# Editing a nanobody against a PEP-utilising enzyme mobile domain

The target is a PEP-utilising enzyme mobile domain-containing protein from the Terrabacteria group.

Target sequence: MPVRAEQQTGNTIKGLGASPGRVTATARVLRGPEDFGQMKQGDVLVAAITTPAWTPLFALAAAVVTDVGGPLSHSSIVAREYGVPAVLGTGVATHRIHSGDVITVDGSGGVVTLP

Starting nanobody, numbered sequentially along the chain: QVQLQESGGGLVMTGGSLRLSCAVSGRTSSVLLMAWFRQAPGKEREFVSGMLWDVNVTYSADSVKDRFTISRDKTKNTVYLQMNSLKPEDTAVYYCAAGTPRGYVRMDDPDTYDYWGQGTQVTVSS

Structure prediction before any mutation:
Amino acid sequence: MPVRAEQQTGNTIKGLGASPGRVTATARVLRGPEDFGQMKQGDVLVAAITTPAWTPLFALAAAVVTDVGGPLSHSSIVAREYGVPAVLGTGVATHRIHSGDVITVDGSGGVVTLP
Amino acid sequence: QVQLQESGGGLVMTGGSLRLSCAVSGRTSSVLLMAWFRQAPGKEREFVSGMLWDVNVTYSADSVKDRFTISRDKTKNTVYLQMNSLKPEDTAVYYCAAGTPRGYVRMDDPDTYDYWGQGTQVTVSS
Repeated sequence: MPVRAEQQTGNTIKGLGASPGRVTATARVLRGPEDFGQMKQGDVLVAAITTPAWTPLFALAAAVVTDVGGPLSHSSIVAREYGVPAVLGTGVATHRIHSGDVITVDGSGGVVTLP
Repeated sequence: QVQLQESGGGLVMTGGSLRLSCAVSGRTSSVLLMAWFRQAPGKEREFVSGMLWDVNVTYSADSVKDRFTISRDKTKNTVYLQMNSLKPEDTAVYYCAAGTPRGYVRMDDPDTYDYWGQGTQVTVSS
């Protein structure tokens, strides 16, 4: 199956606006459970994909951004349940965003704005 | 529905250590957050350290983060606060708190927590 290369340039990343809201906060890119301790209160949680083990982090996350995720994904369901803005399925978030970056997540519009 | 009981407080010399325990009982499966707060006479209750119950994510106030460590034992339903290098300014009543959030919360906000223990006194003498 061909993998569509994400062709996003400039200071924005587009994805699925899975949960509404707009927030500007510090990004934290987590690769897996071993990185959970790096999460800080009010960070934007940035991950390739999330699973049920990640659910407690959503209570601390100002927003969630993922590379992979559709409308029925774990990230989409939990973000909506918790009322956390989310942009999912970006394809590139974990590569374009670095921990410590201040980013704006528009979960209503499906857009992440980089510094 | 959740009951919290602190223990382990007492009198200790400057530079000493104490370990506080908080036994959690009742409907413990609903607890997502645990924290320690403290209150010195005439001051507001302040956040000391907190953690997510299900995963080992912890946060501590800057004033204590190099000296205090929060931990838990899920099999005993108990939360601990290991306090090292104690100073007279650490003198306070220490409270255990438990939260059952249904969305985004601030761990250092007392309003995040639904259940509170009665407190245990820690006194650090010169």

Every structure and binding effect here comes from computation rather than measurement.

## Trial 1: L32Y/L52V

Q: The binder's Leu32, in CDR1, grazes target Tyr82, while its Leu52, in CDR2, rests against target Pro56, Leu57 and Leu60. Is L32Y/L52V likely to reinforce the interaction?

A: No, it is likely to undermine it severely, so the starting design remains our reference. The variant has no reliable pose. Shortening Leu52 may leave a hydrophobic gap, but we cannot separate the two edits.

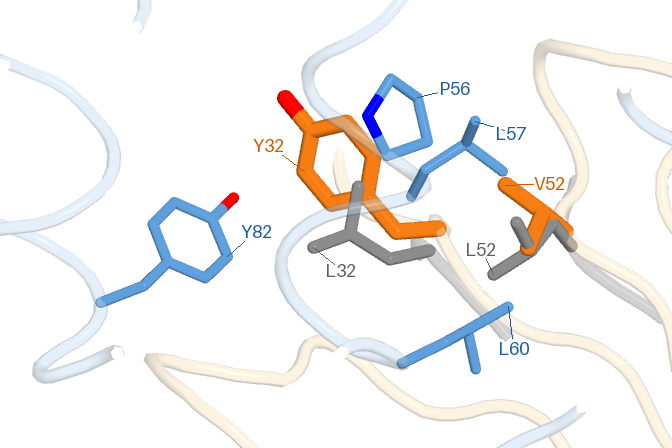
L32Y/L52V near target Pro56, Leu57, Leu60 and Tyr82, with old side chains in gray, new ones in orange and target residues in blue. Here and below, any dashes link polar atoms that lie close in one sampled model; the text goes by what most predictions agree on, which may be fewer bonds.

## Trial 2: D108E

Q: The binder's Asp108, in CDR3, makes no lasting contact with the target. What's the verdict on D108E?

A: Favourable: predicted binding improves, and D108E enters the reference. Glu108 hydrogen-bonds to target Gln41, probably because an extra methylene brings its carboxylate within reach. Binder Met107 also settles against Gln41. The gain comes even though binder Tyr104 and Val105 lose their hydrogen bonds to Gln41, and binder Val57 leaves target Phe36.

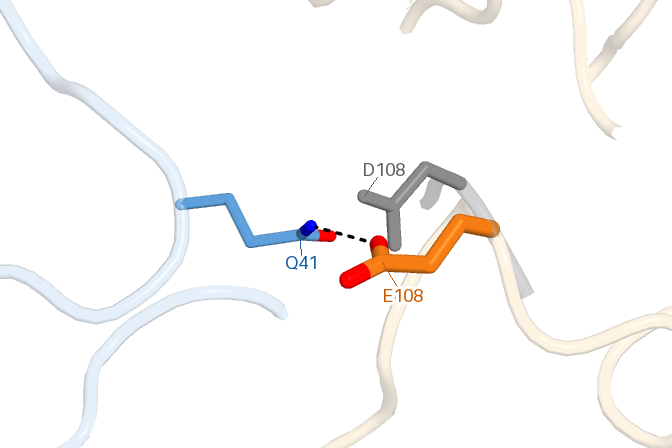
D108E beside target Gln41.

## Trial 3: Y104K

Q: The binder's Tyr104, in CDR3, lies against target Leu60, Ala61 and Ala62. Where does Y104K land relative to the reference?

A: About on par in predicted binding, and the edit is not kept. Lys104 touches target Val84 instead, and binder Leu52 loses target Leu57. The gains and losses seem to cancel.

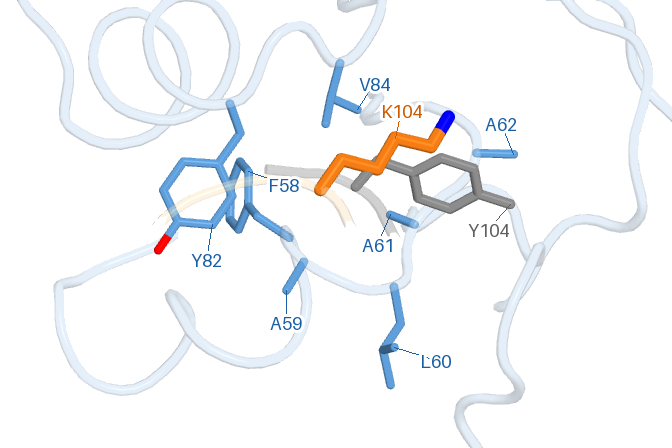
Y104K among target residues including Leu60, Ala61, Ala62 and Val84.

## Trial 4: V105I

Q: The binder's Val105, in CDR3, shares a main-chain hydrogen bond with target Ala59. How does V105I alter the interaction?

A: The predicted interaction is diminished, and the reference stands. Ile105 keeps the hydrogen bond and adds packing against Ala59, so the contacts do not explain the decline.

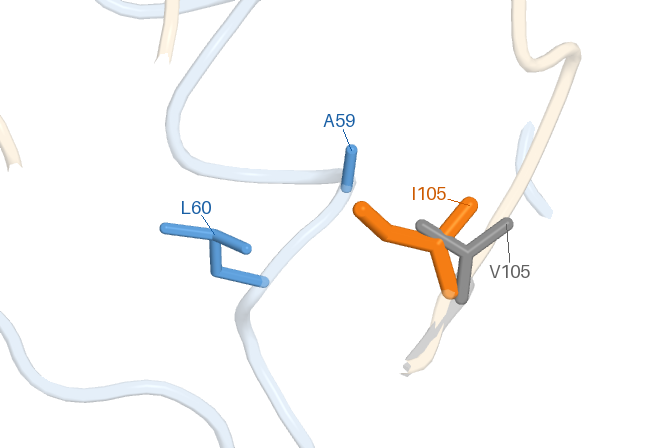
V105I beside target Ala59 and Leu60.

## Trial 5: P101R/V105I

Q: In the binder's CDR3, Pro101 only brushes target Ala59, the residue to which Val105 bonds through its backbone. Is P101R/V105I likely to reinforce the interaction?

A: Yes, it is likely reinforced, and both edits join the reference. Arg101 has no persistent target contact, but its neighbour Arg102 now forms a salt bridge with target Glu81 and leans on target Tyr82. Ile105 keeps the backbone bond and packs against target Ala59 and Leu60. Binder Tyr104 trades target Ala62 for Ala59, while binder Leu52 and Val57 lose target Leu57 and Met39 respectively.

Since V105I alone is unfavourable, P101R makes the difference in this pairing, perhaps by reshaping the loop so that Arg102 can reach the target. P101R by itself is untested.

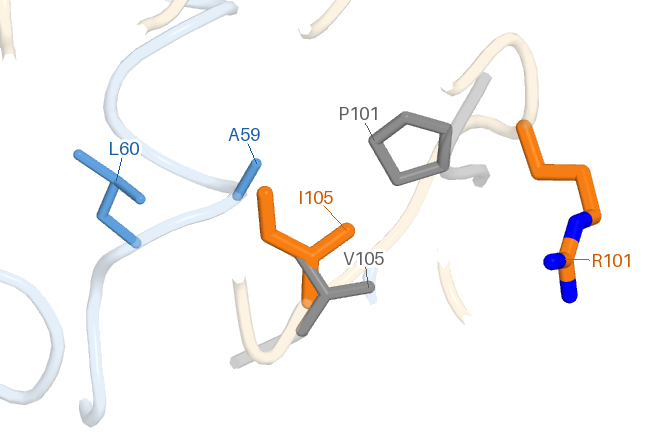
P101R/V105I with target Ala59 and Leu60.

## Trial 6: L52W

Q: The binder's Leu52 now sits against target Pro56 and Leu60. What's the verdict on L52W?

A: Strongly unfavourable, with much weaker predicted binding, so leucine stays. No dependable bound arrangement emerges. The indole ring is plausibly too bulky for this spot, however hydrophobic it is.

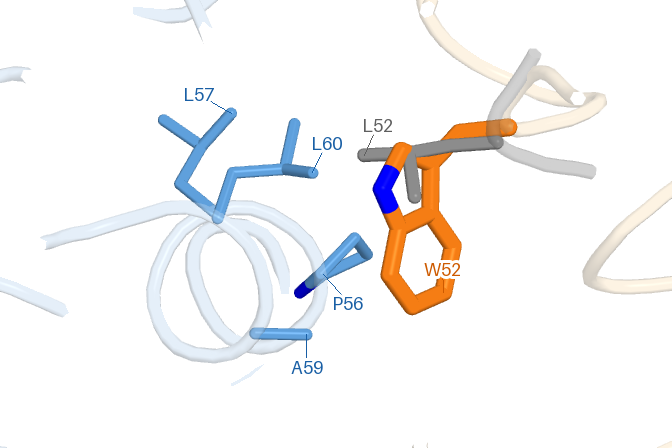
L52W with target Pro56, Leu57, Ala59 and Leu60.

## Trial 7: L52A

Q: L52A cuts the same binder side chain, which meets target Pro56 and Leu60, down to a methyl group. Where does this variant land?

A: Far below the reference in predicted binding, and it is dropped. The binder again cannot be placed with confidence. Alanine probably falls short of the nonpolar patch, which suggests that a side chain here can be too small as well as too large.

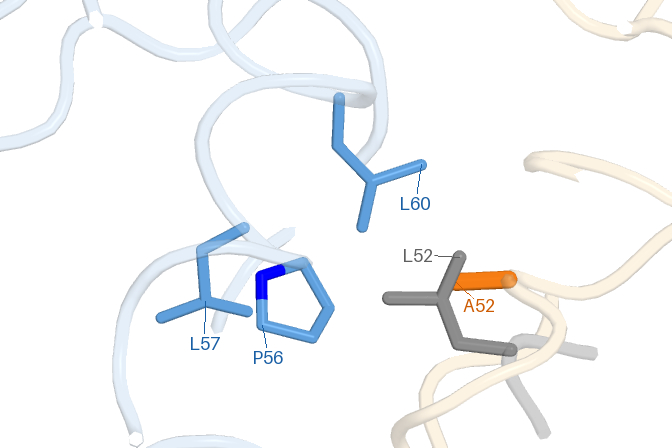
L52A with target Pro56, Leu57 and Leu60.

## Trial 8: E108I

Q: The binder's Glu108 hydrogen-bonds to target Gln41. How does E108I alter the interaction?

A: It diminishes the modelled interaction, so Glu108 is retained. Isoleucine's side chain cannot hydrogen-bond and finds no stable partner. Binder Tyr104 and the Ile105 backbone bond to Gln41 instead, and binder Val57 returns to target Phe36. This largely reverses trial 2 and suggests that glutamate is the better way to engage Gln41.

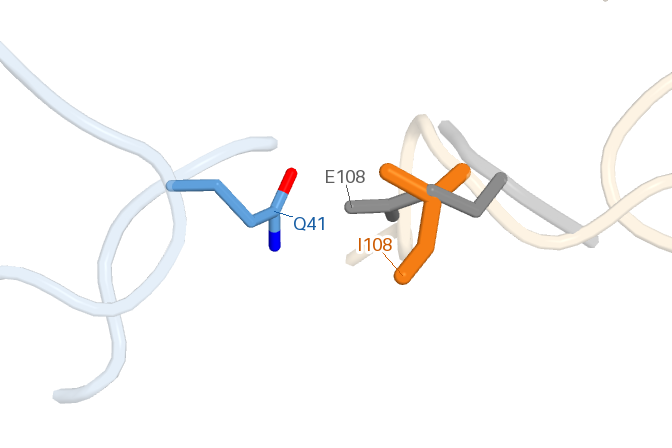
E108I beside target Gln41.

## Trial 9: V57A

Q: The binder's Val57, in CDR2, presses against target Leu60. Is V57A likely to reinforce the interaction?

A: No, it is likely to be badly undermined, and the reference is unchanged. There is no trustworthy pose to inspect. Valine's two methyl groups probably help binder Leu52, Ile105 and Met107 shield Leu60 from water.

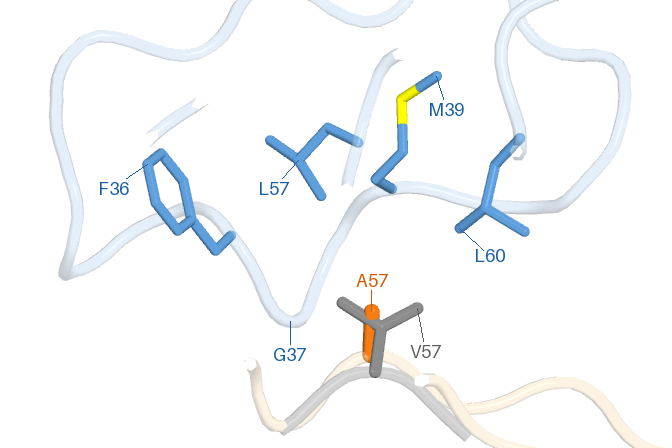
V57A with target Phe36, Gly37, Met39, Leu57 and Leu60.

## Trial 10: R106G

Q: The binder's Arg106, in CDR3, makes only glancing contact with target Gln41. What's the verdict on R106G?

A: Very unfavourable: binding is expected to be far weaker, and Arg106 stays. The variant finds no convincing pose, which so faint a contact does not explain. Glycine may loosen the stretch of loop that presents binder Ile105, Met107 and Glu108.

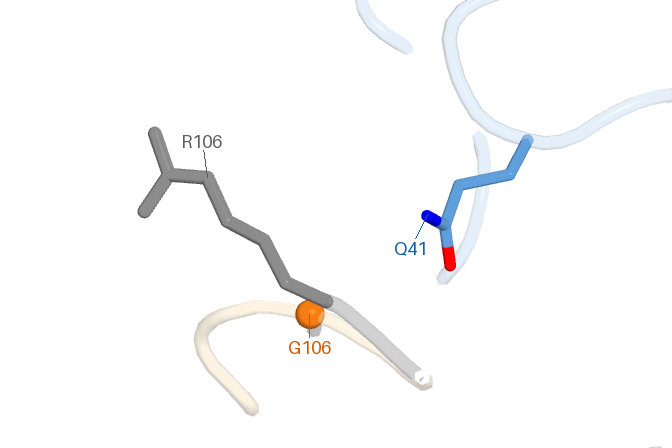
R106G near target Gln41, with the variant laid onto the earlier design's pose.

## Trial 11: Y104K

Q: In the current reference, binder Tyr104 lies against target Ala59, Leu60 and Ala61. Where does Y104K land?

A: Above the reference in predicted binding, and it becomes the new one. Lys104 again touches target Val84, presumably through its aliphatic stem, and binder Val57 regains target Met39. The same edit is neutral in trial 3, and the backgrounds differ only by P101R/V105I. That pair may arrange CDR3 to suit a flexible chain better than a ring.

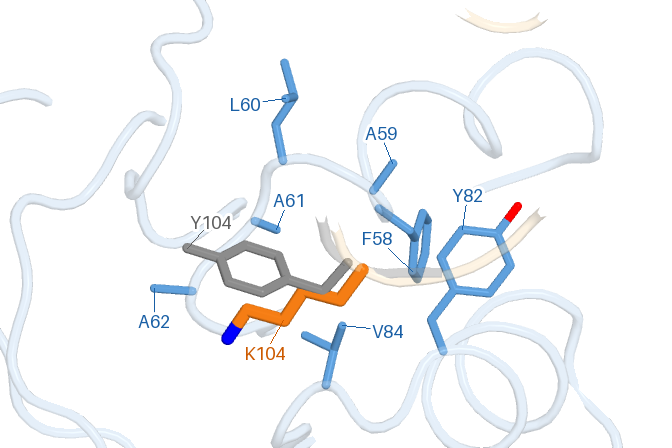
Y104K among target residues including Ala59, Leu60, Ala61 and Val84.

## Trial 12: D54G

Q: The binder's Asp54, in CDR2, just skims target Pro56. How does D54G alter the interaction?

A: The computed interaction is diminished, and the edit is set aside. Gly54 has no consistent target contact, although binder Val55 picks up Pro56. The contacts offer no clear cause, but a more flexible loop or the lost negative charge could be responsible.

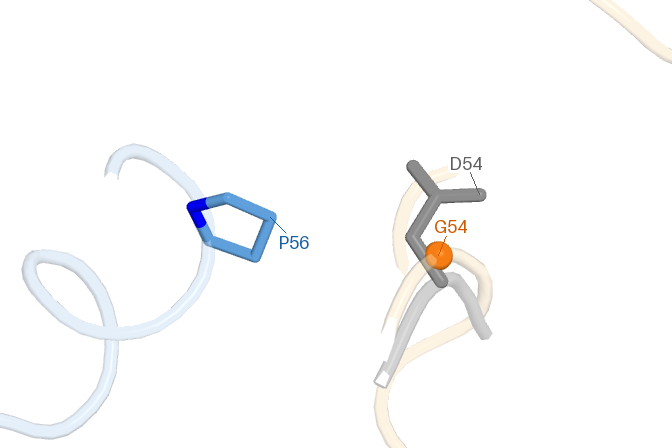
D54G beside target Pro56.

## Trial 13: D54S/R102I

Q: Binder Asp54 grazes target Pro56, while binder Arg102 pairs with target Glu81 and lies against Tyr82. Is D54S/R102I likely to reinforce the interaction?

A: No, it is likely undermined, and neither edit is kept. Ser54 still grazes Pro56. Ile102 touches Glu81 and Tyr82 but cannot form a salt bridge, and binder Val57 loses target Met39. The missing charge pair is a plausible cause, though D54S may contribute.

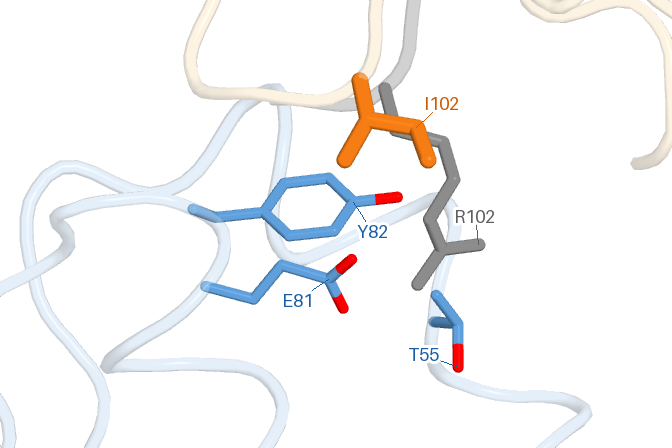
R102I with target Thr55, Glu81 and Tyr82.

## Trial 14: R102K/R106I

Q: Binder Arg102 engages target Glu81 and Tyr82, and binder Arg106 scarcely reaches target Gln41. What's the verdict on R102K/R106I?

A: Unfavourable, with weaker predicted binding, so both arginines remain. Lys102 keeps Tyr82 but loses the salt bridge despite its positive charge, and Ile106 stays at the fringe of Gln41. Arginine's reach and forked guanidinium group may matter at 102, but the effect of R106I is mixed in.

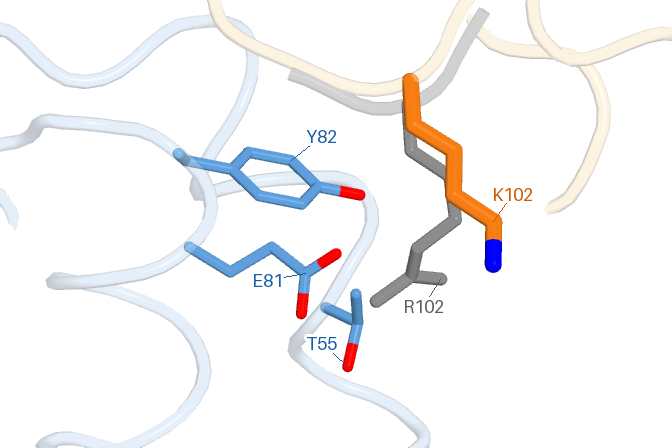
R102K with target Thr55, Glu81 and Tyr82.

## Trial 15: D54E

Q: D54E lengthens the binder's acidic side chain at the edge of target Pro56. Where does this variant land?

A: Roughly on par in predicted binding, and the reference keeps Asp54. Glu54 meets Pro56 just as lightly. Set beside D54G, this suggests that a charge, or simply having a side chain, matters more here than exact length.

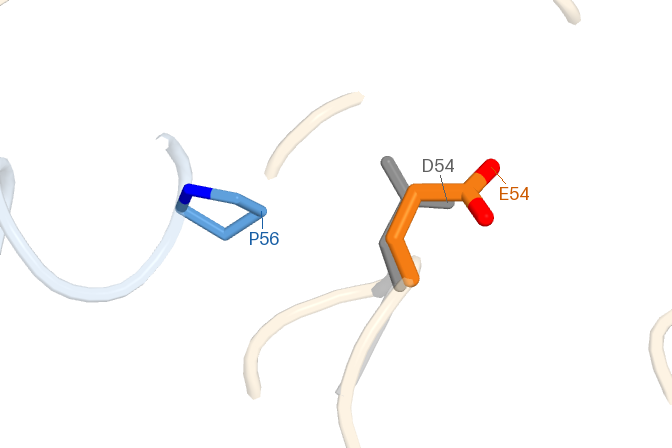
D54E beside target Pro56.

## Trial 16: L52Y

Q: The binder's Leu52 nestles against target Pro56 and Leu60. How does L52Y alter the interaction?

A: The predicted interaction is greatly diminished, and the edit is discarded. How the variant would sit on the target is uncertain. A long, rigid ring with a polar tip probably fits poorly where branched leucine lies.

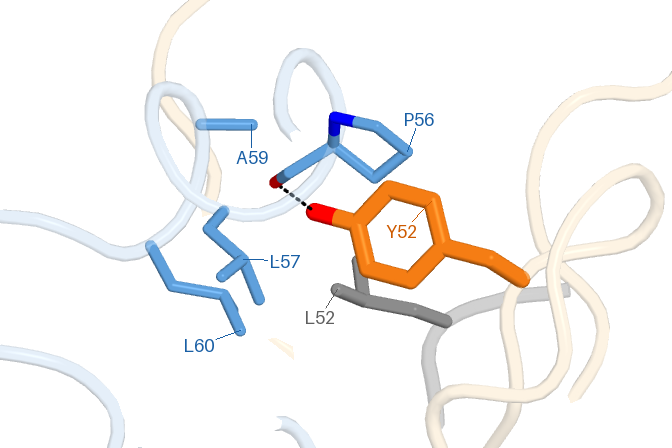
L52Y with target Pro56, Leu57, Ala59 and Leu60.

## Trial 17: M107R

Q: The binder's Met107, in CDR3, hydrogen-bonds to target Gln41 through its backbone and packs against both Gln41 and Leu60. Is M107R likely to reinforce the interaction?

A: No, it is likely to be heavily undermined, so methionine stays. Arg107 retains only the packing against Gln41. Binder Glu108 loses its bond to Gln41, and binder Val57 shifts from target Met39 and Leu60 to Phe36. New contacts from binder Val55 to target Pro56 and from the Ile105 backbone to Gln41 do not compensate. A charge at the hydrophobic cluster around Leu60 probably unsettles the surrounding interface.

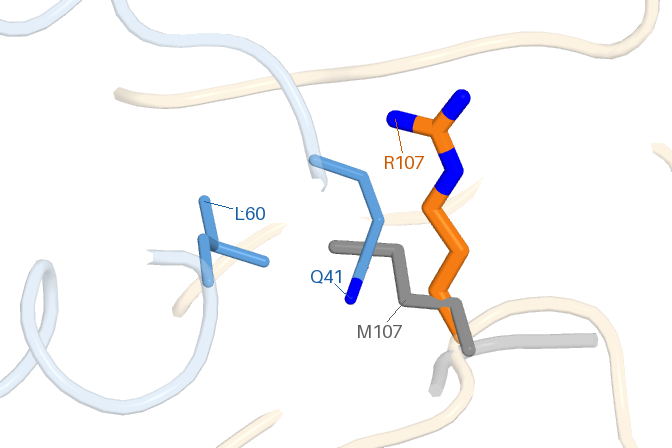
M107R with target Gln41 and Leu60.

## Trial 18: L52F

Q: L52F puts a nonpolar ring where binder Leu52 meets target Pro56 and Leu60. What's the verdict?

A: Strongly unfavourable, with far weaker predicted binding, and the reference holds. Phe52 keeps both contacts and adds target Ala59, while binder Val55 gains target Pro56 and binder Val57 gains target Phe36. These contacts do not account for the drop. Given the other edits at 52, we can infer that leucine's shape matters more than how much surface is touched.

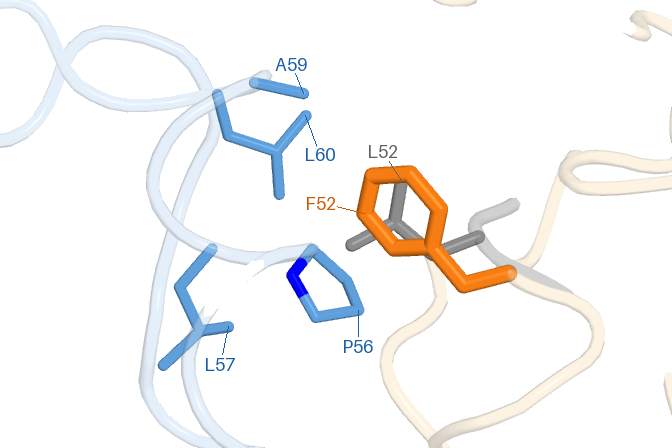
L52F with target Pro56, Leu57, Ala59 and Leu60.

## The resulting design: P101R/Y104K/V105I/D108E

The best design overall is the reference from trial 11, which is predicted to bind far better than the start and has a confidently modelled interface.

Final sequence: QVQLQESGGGLVMTGGSLRLSCAVSGRTSSVLLMAWFRQAPGKEREFVSGMLWDVNVTYSADSVKDRFTISRDKTKNTVYLQMNSLKPEDTAVYYCAAGTRRGKIRMEDPDTYDYWGQGTQVTVSS

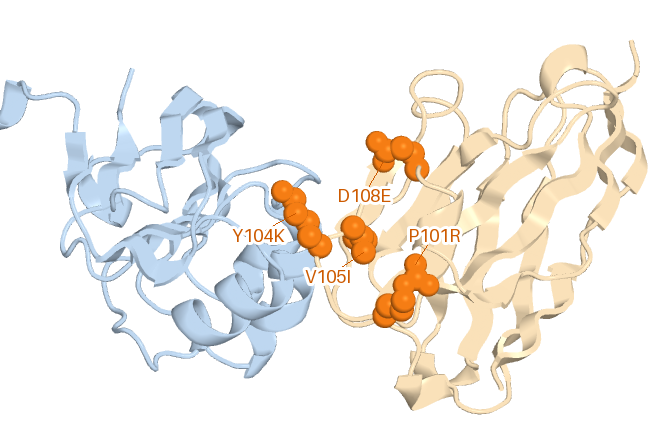
The whole final complex, with the target in pale blue, the binder in pale orange and the side chains that differ from the start as orange spheres.

## What this target wants from a binder

The predictions favour a closely fitted hydrophobic cluster around target Leu60, built from binder Leu52, Val57, Ile105 and Met107. Leu52 also covers target Pro56, and Val57 reaches target Met39. Position 105 bonds to the backbone of target Ala59, with isoleucine favoured only in the company of Arg101. Nearby, binder Val55 meets target Phe36.

Around this cluster, they favour side chains with reach. Binder Glu108 hydrogen-bonds to target Gln41, which binder Met107 and Tyr59 also contact. Binder Arg102 pairs with target Glu81 and rests on Tyr82. Binder Lys104 extends to target Val84, an advantage seen only once P101R/V105I is present.

They argue against smaller or aromatic residues at binder position 52, alanine at 57, arginine at 107, and a shorter or nonpolar side chain at 108. They also disfavour glycine at 54 or 106, even though the residues there hardly meet the target.